The starting design was a 125-residue nanobody directed at a C-type lysozyme inhibitor domain-containing protein from Rhodobacterales.

Target sequence: MCRLILTLIFLTTPLGATPVDGVYDGFDCTAPVSDQRVMIQGDQLIYYESSCRLTDPQTVEGWEGATLYWANCRGEGQDWRERTLLMTRMGGDLIVIGDGWAERYAPCLNQQQGAD

Starting nanobody: QVQLQESGGGLVQAGGSLRLSCAASGRFVAIIDDGWFRKAPGKEREFVAAIDVVTGRIYYADSVKGRFAFSRDNAKNTVYLQMNSLKPEDTAVYYCVALMLVEDDDGYLSLRIYWGQGTQVTVSS

Here is the predicted structure of the unmutated complex.
């Protein structure tokens, strides 16, 4: 009963500035200090030494969890604007696709540690 | 500007103890990770200990497990490395490091890594 009401009303990806907030890493969240760390906070996609404000969200028909944005970015003394596709699906991975590049970031959660 | 300031290094005999401190100061939004690395002459910089501030989990290099204890004082933005049972092979310059979330004047955030200047630890036989 409660699940049906919640899922039916909000199954589409969030429109606007709030993709799934969190901390992500392109290699290993247990790395003690990483320049592969990425954060999503509100309307900002935050990289090592740069960030982008995500605007003009557009859902992609047939692709649950995918949202296309205009990204207004700043880093290393430059500003630029680019199309950026974000996908966050089962497993929690963040997929980011820009002009000519794509990266996958794992979510940084409390992880089980083996004998490493 | 962000600054990391180490202290507590020095000369100590094998079997002895030292306590290193590293205080973060300046303009930043949050510390995401912090920890300690060391560099000995003729060797590459190596990881010693770190904390994932999000989960609170502390990680140690195998060479120091059981002898070194890492801790953090969140109120002071300061990390510590208690080094016990020191060995001559622990001789190195010890660097603190932090991954920080910083904000510019227009509200743009970014992640940046900051290193301290290093503090010498020398363990004599």
């Amino acid at each position: 009963m409660c699940r049906l009401i919640l899922t039916l009303i909000f199954l589409t990806t969030p429109l606007g500035a709030t993709p799934v907030d969190g901390v992500y890493d392109g290699f290993d969240c247990t790395a003690p200090v990483s320049d592969q760390r990425v954060m999503i906070q509100g309307d900002q996609l935050i990289y090592y030494e740069s960030s982008c404000r995500l605007t003009d969200p557009q859902t992609v028909e047939g692709w649950e969890g995918a949202t296309l944005y205009w990204a207004n970015c700043r880093g290393e003394g430059q500003d630029w604007r680019e199309r950026t596709l974000l996908m966050t699906r089962m497993g929690g991975d963040l997929i980011v696709i820009g002009d000519g590049w794509a990266e996958r970031y794992a979510p940084c959660l409390n992880q089980q540690q083996g004998a490493d | 500007q962000v600054q990391l300031q180490e202290s507590g290094g020095g000369l100590v005999q094998a079997g002895g103890s030292l306590r290193l401190s590293c205080a973060a100061s300046g303009r930043f939004v949050a510390i995401i990770d912090d920890g300690w690395f060391r560099k000995a002459p003729g060797k590459e910089r190596e990881f010693v200990a770190a904390i994932d501030v999000v989960t609170g989990r502390i990680y140690y290099a195998d060479s120091v497990k059981g002898r070194f204890a890492f801790s953090r004082d969140n109120a002071k933005n300061t990390v510590y490395l208690q080094m016990n049972s020191l060995k001559p092979e622990d001789t190195a310059v010890y660097y603190c490091v932090a991954l920080m979330l910083v904000e510019d004047d227009d509200g743009y955030l970014s992640l940046r890594i900051y290193w301290g200047q290093g503090t010498q630890v020398t363990v004599s036989s």

Residues are numbered sequentially along each chain, without an antibody numbering scheme. All structures and binding outcomes here are computed predictions, with no measured affinities behind them.

The nanobody sat on the target mainly through CDR3. Its residues 107 to 113 ran alongside the target's Q44 to R53, with backbone hydrogen bonds along the way, while its D104 and D106 formed salt bridges with target R74. From CDR1, I32 lay against target M39 and D33 paired with target R37. Framework residue F47 and CDR2 residue Y59 rested on the target's loop at P32 and T30, respectively. This design was the first baseline, and each variant was built on and compared with the best design up to that point.

The first variant combined L109K and R112N in CDR3. L109 had packed against target Q44 and I46, with its backbone hydrogen-bonded to Q44 and S51, and R112 had leaned on target E49. Predicted affinity was higher, and the pair became the new baseline. K109 kept the backbone bonds and the I46 contact, gave up the packing on Q44, and added a hydrogen bond to target Q41. N112 only grazed target Y48 and E49. Lysine can lay its aliphatic stem on a hydrophobic residue while its tip reaches a polar one, which may explain the gain, although neither mutation was tested alone.

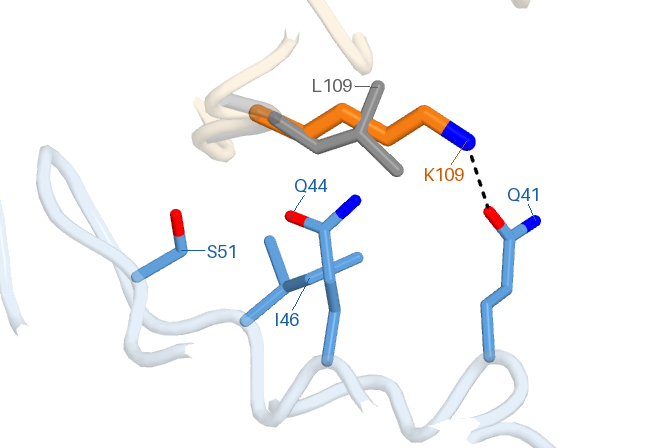
Binder mutation L109K beside target Q41, Q44, I46 and S51, with the old side chain in gray, the new one in orange and target residues in blue. Each close-up shows one of several predicted models, with close polar atoms joined by dashes; some don't hold up in repeat predictions, and the text doesn't count them.

Y59H in CDR2 was paired with L111W in CDR3. Y59 had rested on target T30. L111 had nestled among target R37, V38, M39, I46 and Y47, with its backbone bonded to those of Y47 and E49. The variant scored far below the baseline and was dropped. H59 still met T30. W111 kept the backbone pairing but traded V38 and M39 for target S34, D35 and Y48, and binder I113 lost its contact with D35. The indole was probably too large for the leucine's place, despite its new hydrogen bonds to the target backbone, though the histidine may have shared the blame.

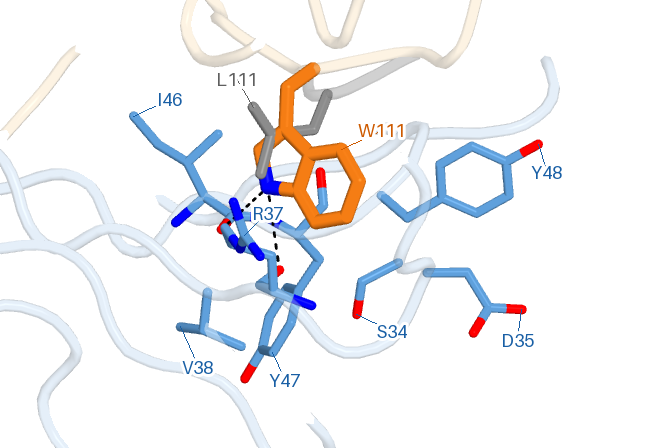
Binder mutation L111W with target S34, D35, R37, V38, I46, Y47 and Y48.

S110G removed a CDR3 side chain that had lain against target E49 and S50. This was expected to hurt binding badly, so the serine stayed. G110 made only faint contact with target I46, Y47 and S50. Besides losing packing, glycine likely loosened the backbone between binder residues 109 and 111, both of which made main-chain hydrogen bonds to the target.

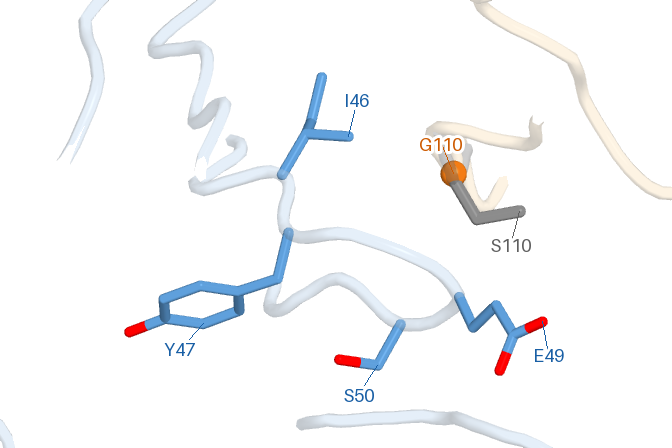
Binder mutation S110G near target I46, Y47, E49 and S50.

S110T gave the same serine, next to target E49 and S50, an extra methyl group. The variant scored above the baseline and replaced it. T110 touched the same target residues, so no new partner accounted for the gain. Threonine keeps the hydroxyl, and its beta branch favors an extended backbone, so it plausibly steadied this stretch of CDR3 against the target's strand.

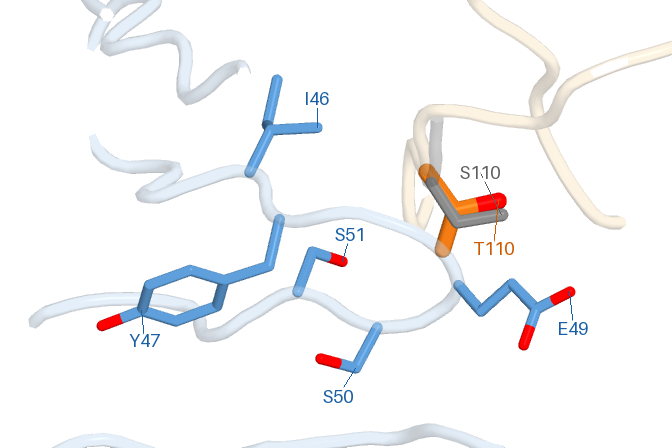
Binder mutation S110T with target I46, Y47, E49, S50 and S51.

The next variant carried I32Y in CDR1 and Y108G in CDR3. I32 had touched target M39, and the Y108 ring had lain against target R53 and R74. Predicted affinity was much lower, and neither mutation was kept. Y32 still reached M39, but G108 hardly met R74 and no longer packed on R53. Binder G107 also lost its backbone bond to target Q44, and contacts from D33 and L99 to target V33 slipped. Aromatic rings stack well against arginines, making the missing tyrosine the likelier cause, but the two effects were not separated.

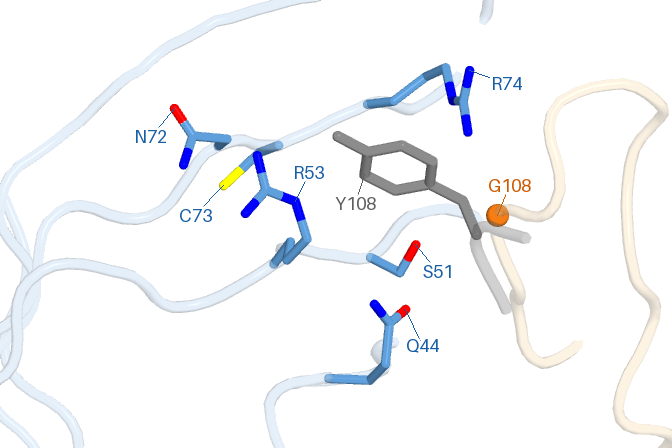
Binder mutation Y108G with target Q44, S51, R53, N72, C73 and R74.

L101W enlarged a CDR3 leucine that had sat on target M39 and I46. It fell far below the baseline in predicted affinity and was set aside. W101 retained both contacts and extended to target Q41, so the contacts alone did not explain the loss. One possibility was that the rigid ring crowded a surface also used by binder K109 and L111.

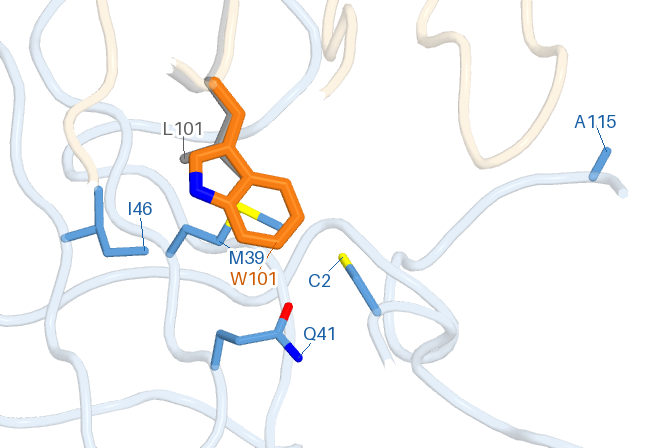
Binder mutation L101W among target C2, M39, Q41, I46 and A115.

I32L in CDR1 came together with R57I in CDR2. I32 had packed against target M39, whereas R57 had only brushed target T30. Predicted affinity was about the same, and the baseline was retained. L32 made light contact with target R37 and M39, and I57 just reached target Q111. Unless the two effects cancelled, firm packing from binder position 32 seemed to matter little.

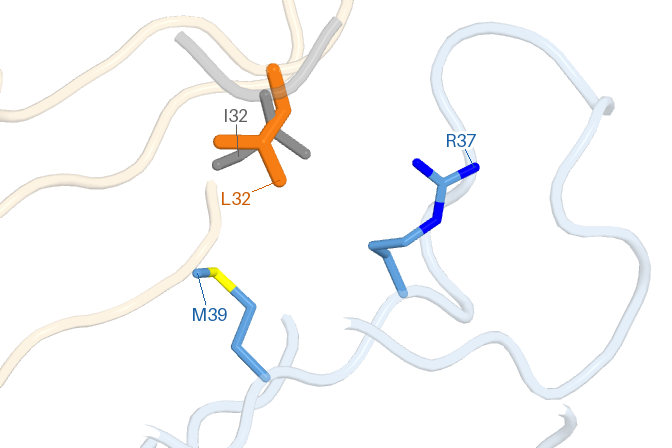
Binder mutation I32L next to target R37 and M39.

T110N put an amide in place of the CDR3 threonine lying on target E49 and S50. The variant scored below the baseline, and threonine remained. The asparagine met the same target residues, while binder L99 lost its contact with target V33. Asparagine lacks both the hydroxyl and the beta branch and is less inclined to an extended backbone, which may have made it a poorer fit.

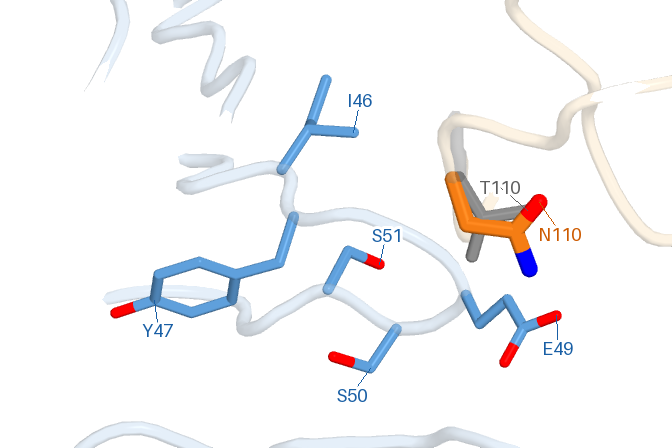
Binder mutation T110N with target I46, Y47, E49, S50 and S51.

D52S changed a CDR2 aspartate that had only skimmed target C29. It was expected neither to help nor to hurt appreciably, and was not adopted. S52 had no lasting contact with the target, so this position appeared peripheral. Binder L99 again came away from target V33, here without an evident cost.

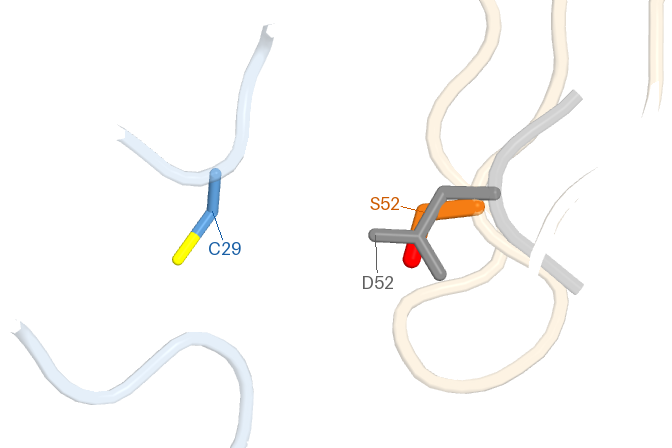
Binder mutation D52S near target C29.

L99V and N112Y were made together in CDR3. L99 had spanned target V33 and R37, and N112 had been in slight contact with target Y48 and E49. Predicted affinity was lower, leaving the baseline in place. V99 reached V33 but not R37, and Y112 settled on E49. Binder D33 lost its hold on target V33 and Y59 left target T30, although T110 gained a hydrogen bond to target S51. The shorter valine may have underfilled the space beside R37, but the tyrosine could also have shifted the fit.

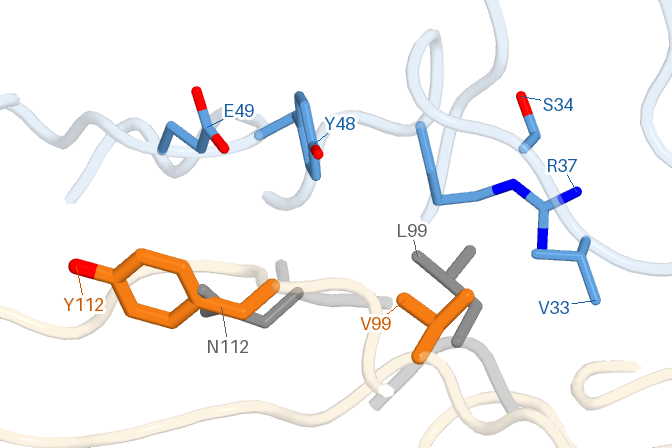
Binder mutations L99V and N112Y with target V33, S34, R37, Y48 and E49.

Another CDR3 pair was G107D and L111I. The G107 backbone had hydrogen-bonded to target Q44 and R53, and L111 had filled the space lined by target R37, V38, M39, I46 and Y47. This combination was expected to hurt binding and was not carried forward. Both positions kept their backbone bonds, but I111 no longer reached M39, and binder D33 and L99 lost contact with target V33. Tryptophan at 111 had also missed M39, suggesting that leucine's shape suited the site. In both variants, however, a second mutation clouded the reading, and here aspartate may have strained a backbone suited to glycine.

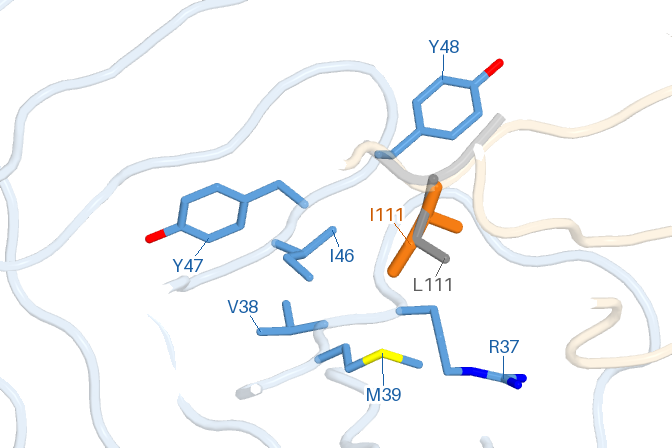
Binder mutation L111I among target R37, V38, M39, I46, Y47 and Y48.

T110K placed a positive charge where the binder's threonine had met target E49 and S50. Predicted affinity came out lower, so the mutation was discarded. K110 packed on the same residues without forming a salt bridge to E49. Taken with the glycine and asparagine results, this suggested that the position preferred a compact hydroxyl side chain, and that a nearby acid was not reason enough to introduce a lysine.

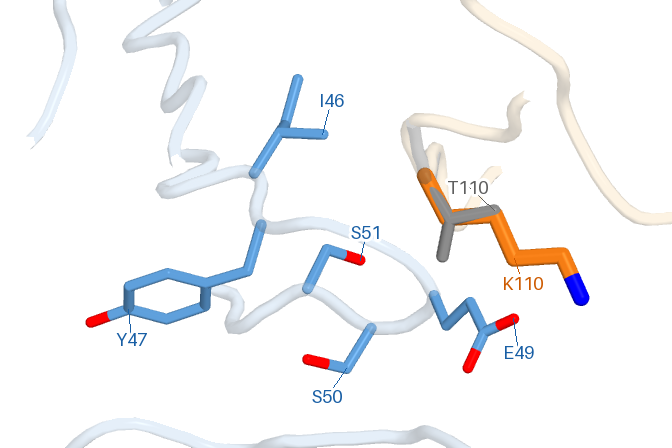
Binder mutation T110K with target I46, Y47, E49, S50 and S51.

R57H altered the CDR2 arginine that lay in loose contact with target T30. The variant scored about level with the baseline, which stayed as it was. H57 made no persistent contact with the target. Together with the earlier isoleucine, this implied that position 57 contributed little to the modelled interface.

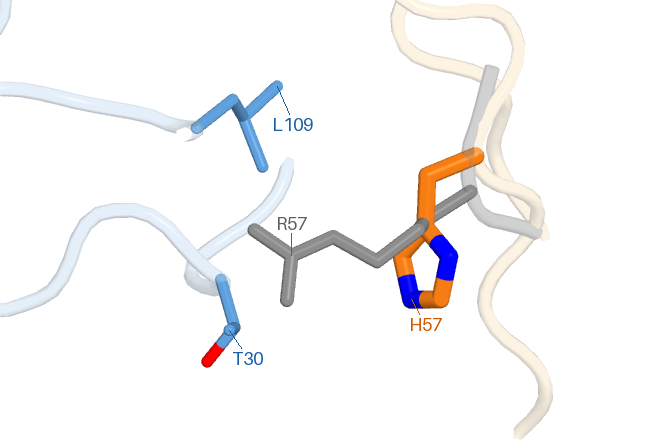
Binder mutation R57H with target T30 and L109.

D33Y replaced a CDR1 aspartate that had formed a salt bridge with target R37, packed on target V33 and hydrogen-bonded to the V33 backbone. It scored below the baseline, and the aspartate was kept. Y33 instead lay along target T30, A31 and P32 and bonded to the backbone of C29. Binder F37 and W115 gained contacts on that target loop, while L99 and I113 lost theirs with target V33 and D35, respectively. The added aromatic packing apparently did not make up for losing the charge pair and the interactions around it.

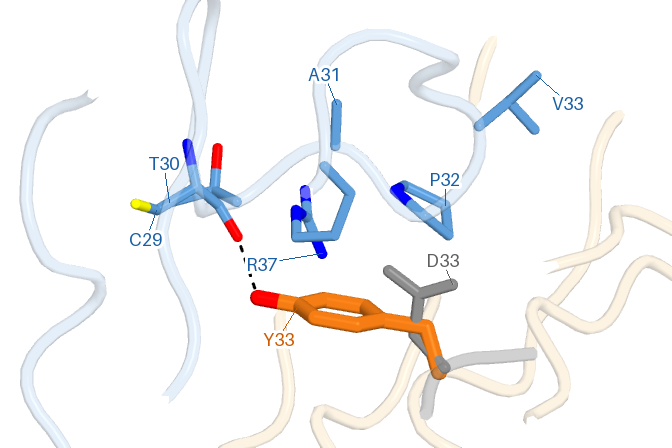
Binder mutation D33Y with target C29, T30, A31, P32, V33 and R37.

V54L lengthened a CDR2 valine that had been in marginal contact with target V23, L109 and N110. Predicted affinity was higher, and the variant became the baseline. L54 only grazed target V23, so the contacts offered no clear reason for the improvement. An indirect effect on the shape of CDR2 was possible.

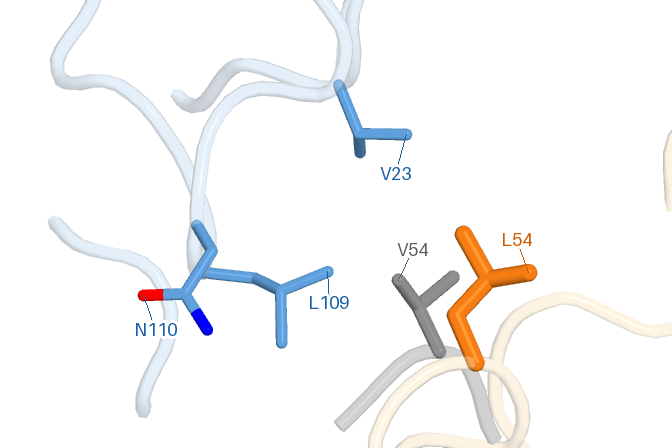
Binder mutation V54L near target V23, L109 and N110.

That variant was the best design overall, carrying V54L, L109K, S110T and R112N. Its predicted affinity was far higher than that of the starting nanobody, and its interface was modelled with confidence.

Final nanobody: QVQLQESGGGLVQAGGSLRLSCAASGRFVAIIDDGWFRKAPGKEREFVAAIDVLTGRIYYADSVKGRFAFSRDNAKNTVYLQMNSLKPEDTAVYYCVALMLVEDDDGYKTLNIYWGQGTQVTVSS

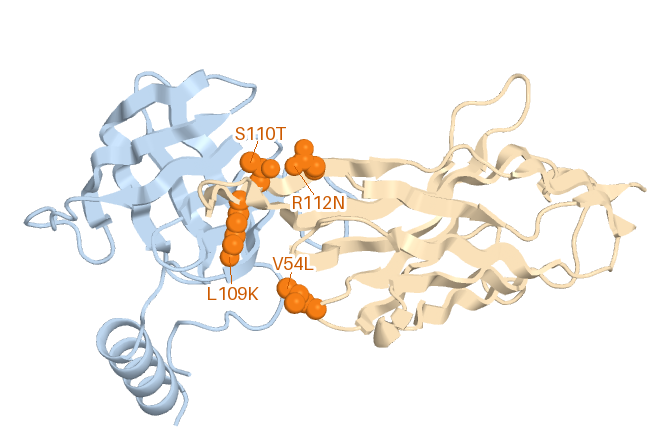
The final complex, with the target in pale blue, the binder in pale orange and side chains that differ from the start as orange spheres.

Across these variants, the predictions favored a binder whose CDR3 lay along the target's Q44 to R53 segment, held by backbone hydrogen bonds from positions 107, 109 and 111. Leucines at binder 101 and 111 suited the hydrophobic surface around target M39 and I46, and a compact, hydroxyl-bearing threonine did best at 110. The target's arginines were met by acids and a ring: binder D33 at R37, D104 and D106 at R74, and Y108 against R53 and R74. The contributions of D104 and D106 were never tested, and support for Y108, L111, L99 and G107 came only from paired mutations. Lysine at 109, reaching target Q41, was favored together with asparagine at 112, and leucine at 54 was favored for unclear reasons. Binder positions 52 and 57 tolerated the changes tried.

The predictions argued against tryptophan on the M39 and I46 surface, glycine in place of the packing side chains of CDR3, asparagine or lysine at 110, and exchanging the salt bridge to target R37 for aromatic bulk.